# Substitutions in a minibinder against a GIY-YIG domain protein

The target is a GIY-YIG domain-containing protein from Bacillales.

Target sequence: MITVNWYGPYSLDEFDQYEISLRKGIYAIYRVYGGKEKLIYIGKTTRSFYQRMREHKRDWLWNIRGQLQVRVGLLEFVEKQRYSDRKLADVEALLIVTHAPPENTTNAQYYYGREKLRVVSKGKRGEIRRLVSTEVHLEGV

Starting binder sequence: QNYAPALEGLSPAARAIAEQTIANIEILAELIDRLEGAGADPDEVKFFRRMLSNTESAVRKAKRYSEDDLETILNAAIDLVAESRRKLAQ

In silico complex, binder last:
Amino acid sequence: MITVNWYGPYSLDEFDQYEISLRKGIYAIYRVYGGKEKLIYIGKTTRSFYQRMREHKRDWLWNIRGQLQVRVGLLEFVEKQRYSDRKLADVEALLIVTHAPPENTTNAQYYYGREKLRVVSKGKRGEIRRLVSTEVHLEGV
Amino acid sequence: QNYAPALEGLSPAARAIAEQTIANIEILAELIDRLEGAGADPDEVKFFRRMLSNTESAVRKAKRYSEDDLETILNAAIDLVAESRRKLAQ
Repeated sequence: MITVNWYGPYSLDEFDQYEISLRKGIYAIYRVYGGKEKLIYIGKTTRSFYQRMREHKRDWLWNIRGQLQVRVGLLEFVEKQRYSDRKLADVEALLIVTHAPPENTTNAQYYYGREKLRVVSKGKRGEIRRLVSTEVHLEGV
Repeated sequence: QNYAPALEGLSPAARAIAEQTIANIEILAELIDRLEGAGADPDEVKFFRRMLSNTESAVRKAKRYSEDDLETILNAAIDLVAESRRKLAQ
């Protein structure tokens, strides 16, 4: 089980004012248009959020209508687990498959991680579901 | 400027990381001054000064961060120094 503690939303234009922009983890980009917030992209960075957001602004975000906001997620672990870049990649993959944001370039219909994974999201998670899992969910049983 | 209180009580590994970050803060501050003096884009100078301020604040809070978090902050500082040098070379 991996917990993601979400922070934000931050205006993308002002994100570099926040110390958390130096951190690494999961992020979710939202478009606000006509007063409606919509999740458009989920990604990860193993370097820093500010650097990744600047790359996205340069590469494709400039063409998105509306105001852009970002929420950032820091990974938290139970005592016996440690951070790794692979765990970050697995969390990203599971969140992308589950939420299918429209601007993610791959058609992510299947989680390709090697291990069972449960992601619990807390804090300012926006449209990210509280619990996301690779395990079969038995409804109505 | 005065980071001594933030370094007190850190593990040897955390202290080494924080000290490297401070060294990069000092380098970055000088590079930003040089960029400004060379007539660099004011918006870029403002960006680097905000990121410098963020990095300084993080070091002052070093006791609140794990070693992994401190390493992430150090790597961000290193990347900012590298970017500043590239901009200055233009």

However plausible they look, the structures and binding effects described here are computed predictions, not measurements.

## Step 1: R50L and T72E

With R50L and T72E in the binder, predicted binding is much stronger. On helix 3, L50 gives up the arginine's salt bridge to target D16 but still rests against Q17. On helix 4, T72 only leaned on target R23 and K24, whereas E72 forms a salt bridge with R23 and a hydrogen bond to the K24 backbone.

Elsewhere, binder M51, Y65 and D68 lose their respective contacts with target L22, R23 and K24. An acid suits this basic loop, though the two substitutions share the credit. This design becomes the template.

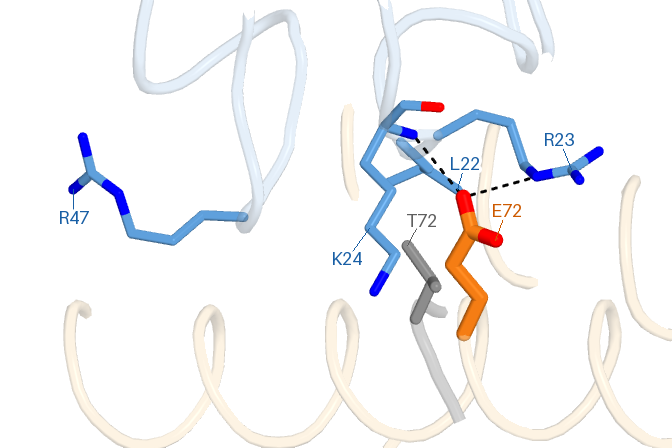
T72E beside target L22, R23, K24 and R47, with the old side chain gray, the new one orange and target residues blue. Here and below, any dashes link polar atoms that lie close in one sampled model; only those that persist from model to model count as bonds in the text.

## Step 2: K61L and D68L

The binder pair K61L and D68L is predicted to be strongly deleterious. In the template, K61 on helix 3 forms a salt bridge with target E19, and D68 on helix 4 forms one with target R82. Leucine can make neither, which may explain the loss, but the variant has no reliable placement on the target. The template is unchanged.

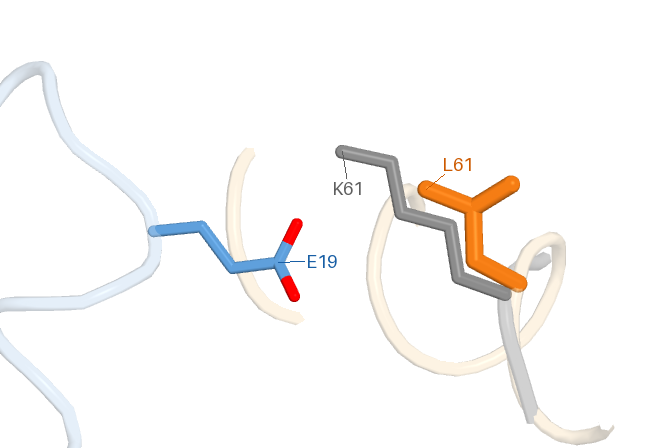
K61L near target E19, with the variant overlaid on the template's pose.

## Step 3: T55V

T55V, on binder helix 3, is predicted to boost binding. Threonine only grazes target L22, while valine packs against it. The two side chains are nearly the same shape, so the gain probably comes from offering the leucine a methyl group in place of a hydroxyl. V55 joins L50 and E72 in the template.

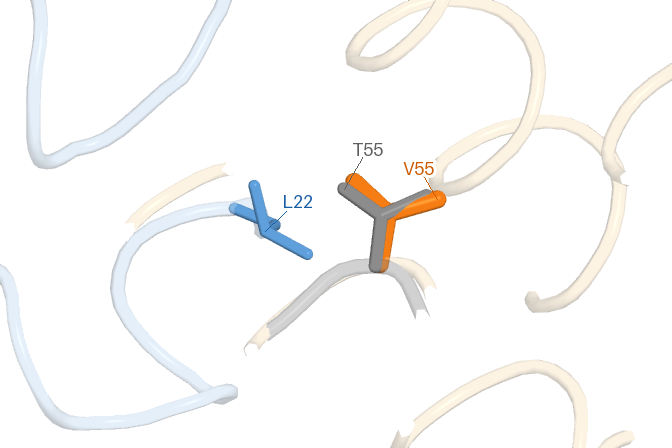
T55V next to target L22.

## Step 4: D79S and K87V

Together, D79S and K87V on binder helix 4 are predicted to be neutral. Aspartate and serine alike just brush target Y50 and Q51, and neither residue at position 87 holds a lasting contact with the target. Both positions appear peripheral, and the substitutions are not kept.

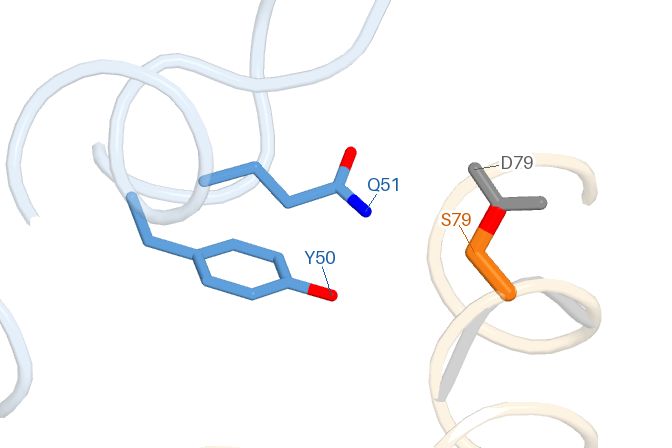
D79S with target Y50 and Q51.

## Step 5: F47N

Predicted binding is much weaker with F47N on binder helix 3. The phenylalanine ring lies against target D16, Y50 and R54. Asparagine makes a hydrogen bond to D16 but loses that packing, suggesting that a small polar group is a poor exchange for a broad aromatic surface. The template keeps F47.

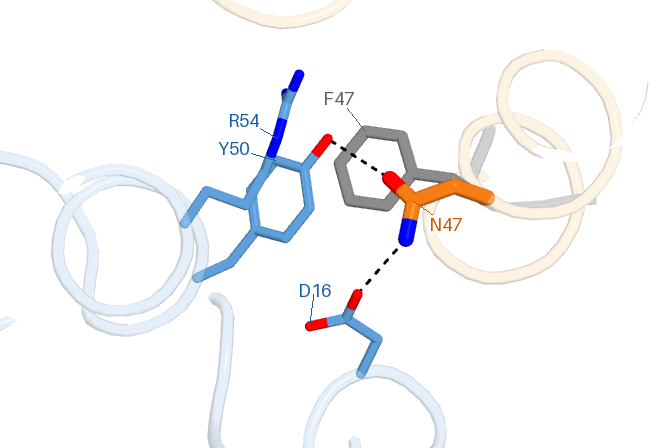
F47N among target D16, Y50 and R54.

## Step 6: L80A

L80A, on binder helix 4, is predicted to diminish binding sharply. Leucine reaches the ring of target Y50, and alanine falls short of it. Binder M51 also shifts from target D16 to L22, and binder K87 comes close to the like-charged target R54. Lost hydrophobic contact is the likely cause, perhaps compounded by repulsion. L80 stays.

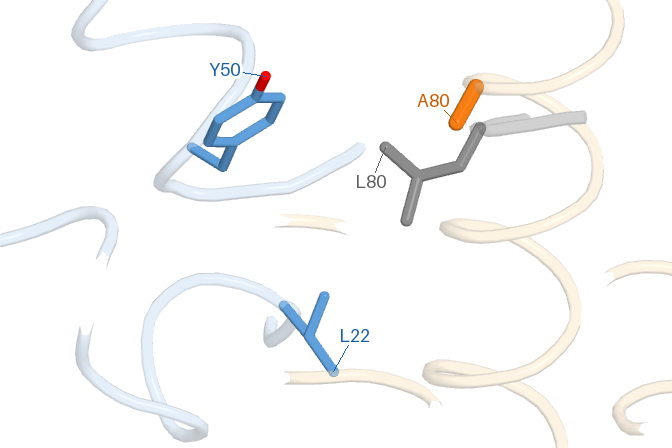
L80A with target L22 and Y50.

## Step 7: E72G

The binder substitution E72G is predicted to be harmful. Glycine loses the salt bridge to target R23 and both the packing and the backbone hydrogen bond at K24, although binder Y65 regains contact with R23. This supports a real contribution from the glutamate, with the caveat that glycine may also loosen helix 4. E72 is retained.

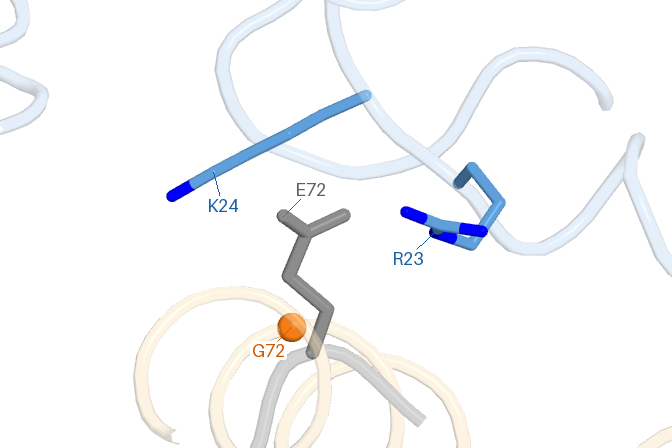
E72G beside target R23 and K24.

## Step 8: D69E

D69E, on binder helix 4, leaves predicted binding about the same. Either acid lies against target R23 and forms a salt bridge with it, so the flexible arginine apparently accommodates the extra methylene. The template keeps D69.

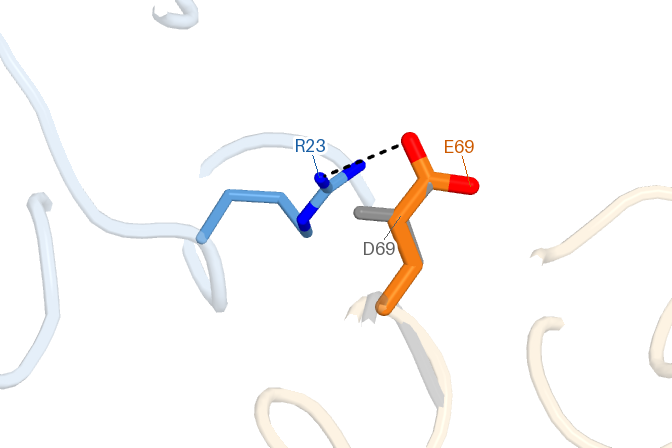
D69E next to target R23.

## Step 9: N54H and A76F

Combining N54H and A76F in the binder is predicted to be very harmful. N54, on helix 3, hydrogen-bonds to the backbone of target D16, Y18 and E19 and touches E19 and L22. Histidine keeps only the D16 hydrogen bond and lies against Y18 and E19. On helix 4, A76 touches target L22, and the larger F76 also reaches S48 and Y50.

Binder E72 gains packing against target R23, but binder V55 and I73 lose target L22, and A58 loses target E19. The added bulk may pry a close fit apart, though neither substitution can be blamed alone. Both are discarded.

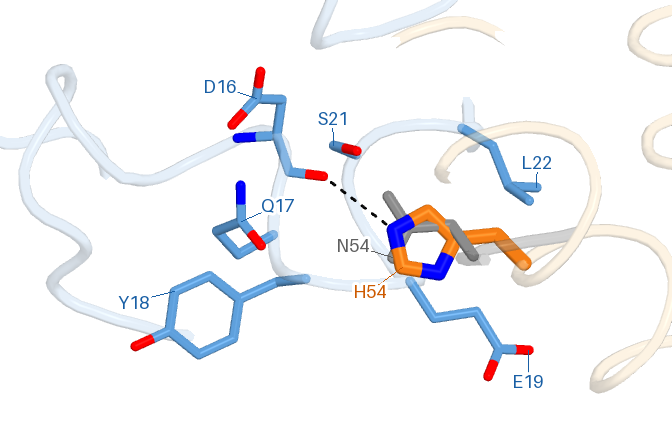
N54H with target D16, Q17, Y18, E19, S21 and L22.

## Step 10: M51N and A58H

With M51N and A58H on binder helix 3, predicted binding is far weaker. In the template, M51 lies across target D16 and Y50, and A58 sits against target E19. Asparagine may be too short and histidine too bulky, but the modelled complex is too uncertain to show either effect. The template stands.

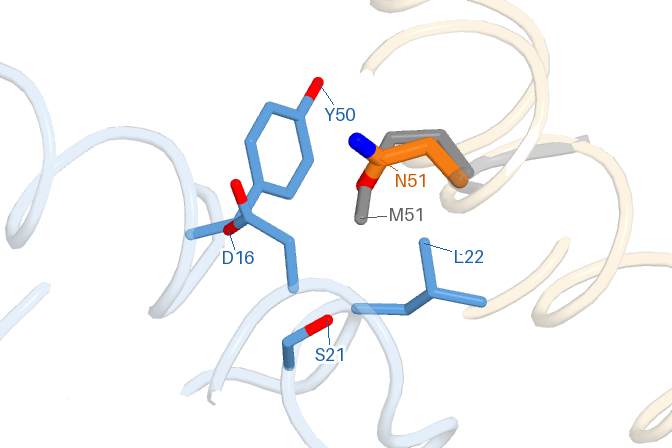
M51N superimposed on the template's pose, near target D16, S21, L22 and Y50.

## Step 11: M51Q and D69E

The binder pair M51Q and D69E is predicted to be harmless, with no gain. Glutamine preserves methionine's packing against target Y50 and makes hydrogen bonds to D16 and S21. Binder E69 holds the salt bridge to target R23, against which E72 now also packs.

Since D69E was neutral alone, glutamine seems a fair stand-in at position 51, probably because it has a similar reach to methionine. Neither substitution is carried forward.

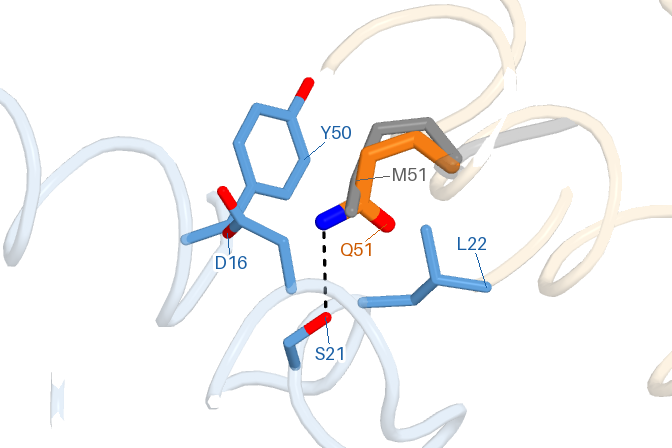
M51Q among target D16, S21, L22 and Y50.

## Step 12: F47G

F47G in the binder is predicted to be highly deleterious. Without the ring, the contacts with target D16, Y50 and R54 disappear, and binder I73 also slips off target L22. Glycine may weaken helix 3, but asparagine fared badly here too, so the missing ring is the simplest common explanation. F47 remains.

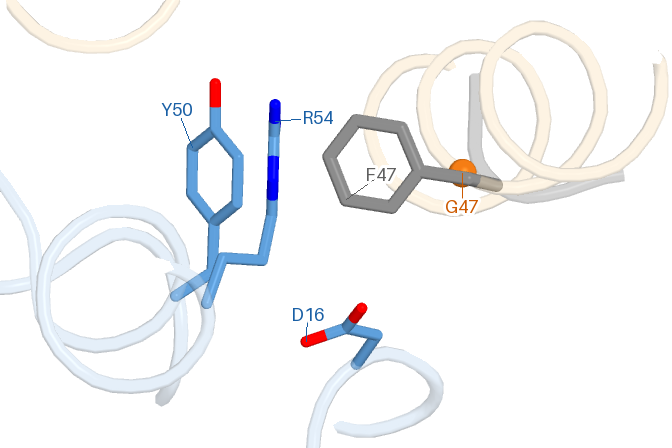
F47G with target D16, Y50 and R54.

## Step 13: M51R

Predicted binding is much weaker when the binder carries M51R. Methionine contacts target D16 and Y50, and one might expect arginine to pair with the aspartate, yet no dependable bound arrangement emerges. Glutamine was tolerated, so length or charge is a likelier problem than polarity alone. The template keeps M51.

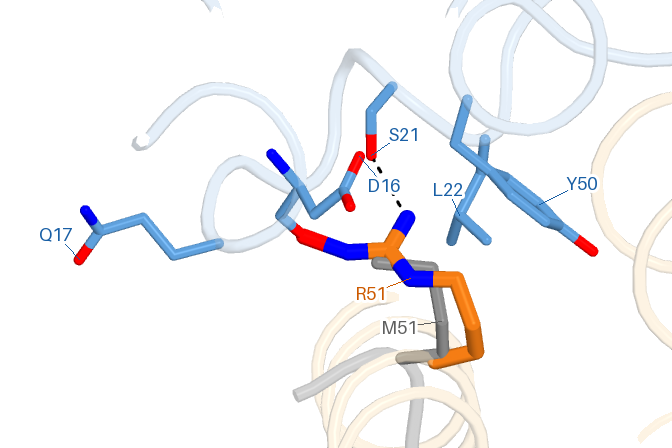
M51R near target D16, Q17, S21, L22 and Y50.

## Step 14: N54R and A58L

N54R and A58L, both on binder helix 3, are predicted to diminish binding greatly. They replace the asparagine that hydrogen-bonds to the target backbone and the alanine tucked against target E19. Larger side chains plausibly lack room here, but the variant cannot be placed with confidence and the two effects cannot be separated. Neither is adopted.

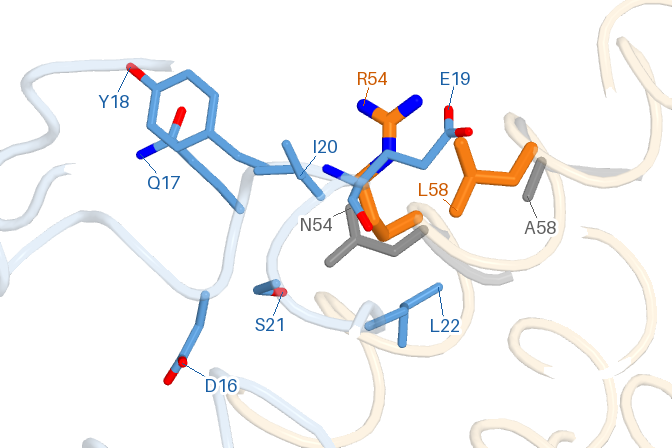
N54R and A58L laid onto the template's pose, alongside target residues D16 through L22.

## Step 15: I73G

I73G, on binder helix 4, is predicted to be severely deleterious. Isoleucine packs against target L22, as do binder N54, V55 and A76. The glycine variant gives no trustworthy pose to inspect; a gap in this cluster, a less stable helix or both could be responsible. I73 stays in the template.

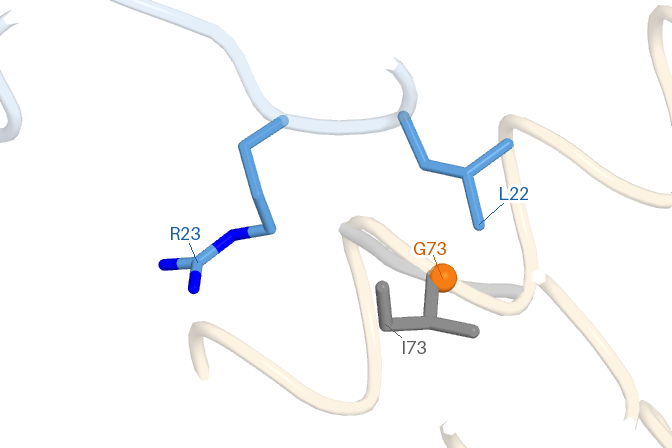
I73G overlaid on the template's pose, beside target L22 and R23.

## Step 16: E72T and A76F

With E72T and A76F on binder helix 4, predicted binding is far weaker. Threonine removes the charge that pairs with target R23, and phenylalanine puts a ring where alanine meets target L22. The variant's position is too uncertain to read new contacts. Both designs containing F76 fare badly, which hints at crowding, but it is never tested alone. The template is unchanged.

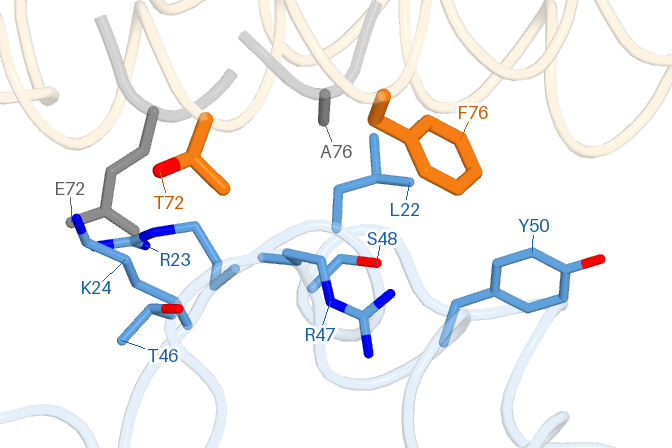
E72T and A76F with target L22, R23, K24, T46, R47, S48 and Y50.

## The resulting design

The best design overall carries R50L, T72E and T55V, and its predicted binding is much stronger than that of the starting binder. Its interface, built mainly from helices 3 and 4, is modelled with confidence.

Final binder sequence: QNYAPALEGLSPAARAIAEQTIANIEILAELIDRLEGAGADPDEVKFFRLMLSNVESAVRKAKRYSEDDLEEILNAAIDLVAESRRKLAQ

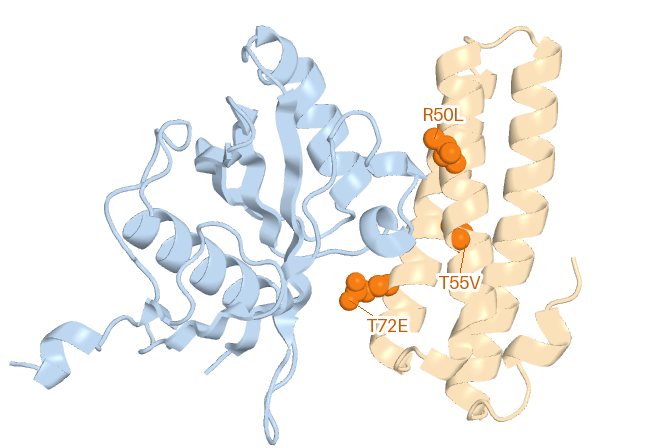
The whole final complex, with the target pale blue, the binder pale orange and side chains that differ from the start as orange spheres.

## What this target wants from a binder

The predictions favor close, largely nonpolar packing around target Y50 and L22. Y50 is best served by an aromatic ring at binder position 47, a leucine at 80, and methionine or glutamine at 51. Around L22, they favor valine over threonine at binder position 55, alongside isoleucine at 73 and probably a small residue at 76.

The favored polar contacts complement the target's charges and exposed backbone. Acids at binder positions 69 and 72 face the target's R23–K24 loop, with either aspartate or glutamate serving at 69. Near target E19, the best design keeps N54 for backbone hydrogen bonds, a small A58 and a positive K61, although these were only changed in pairs. Leucine at binder position 50 is compatible with a large predicted gain, while 79 and 87 seem to matter little.

The predictions argue against trimming the binder's hydrophobic side chains at 47, 73 or 80, removing the acid at 72, placing arginine at 51, or replacing the charges at 61 and 68 together with leucine. They also disfavor every tested combination that adds bulk at 54, 58 or 76.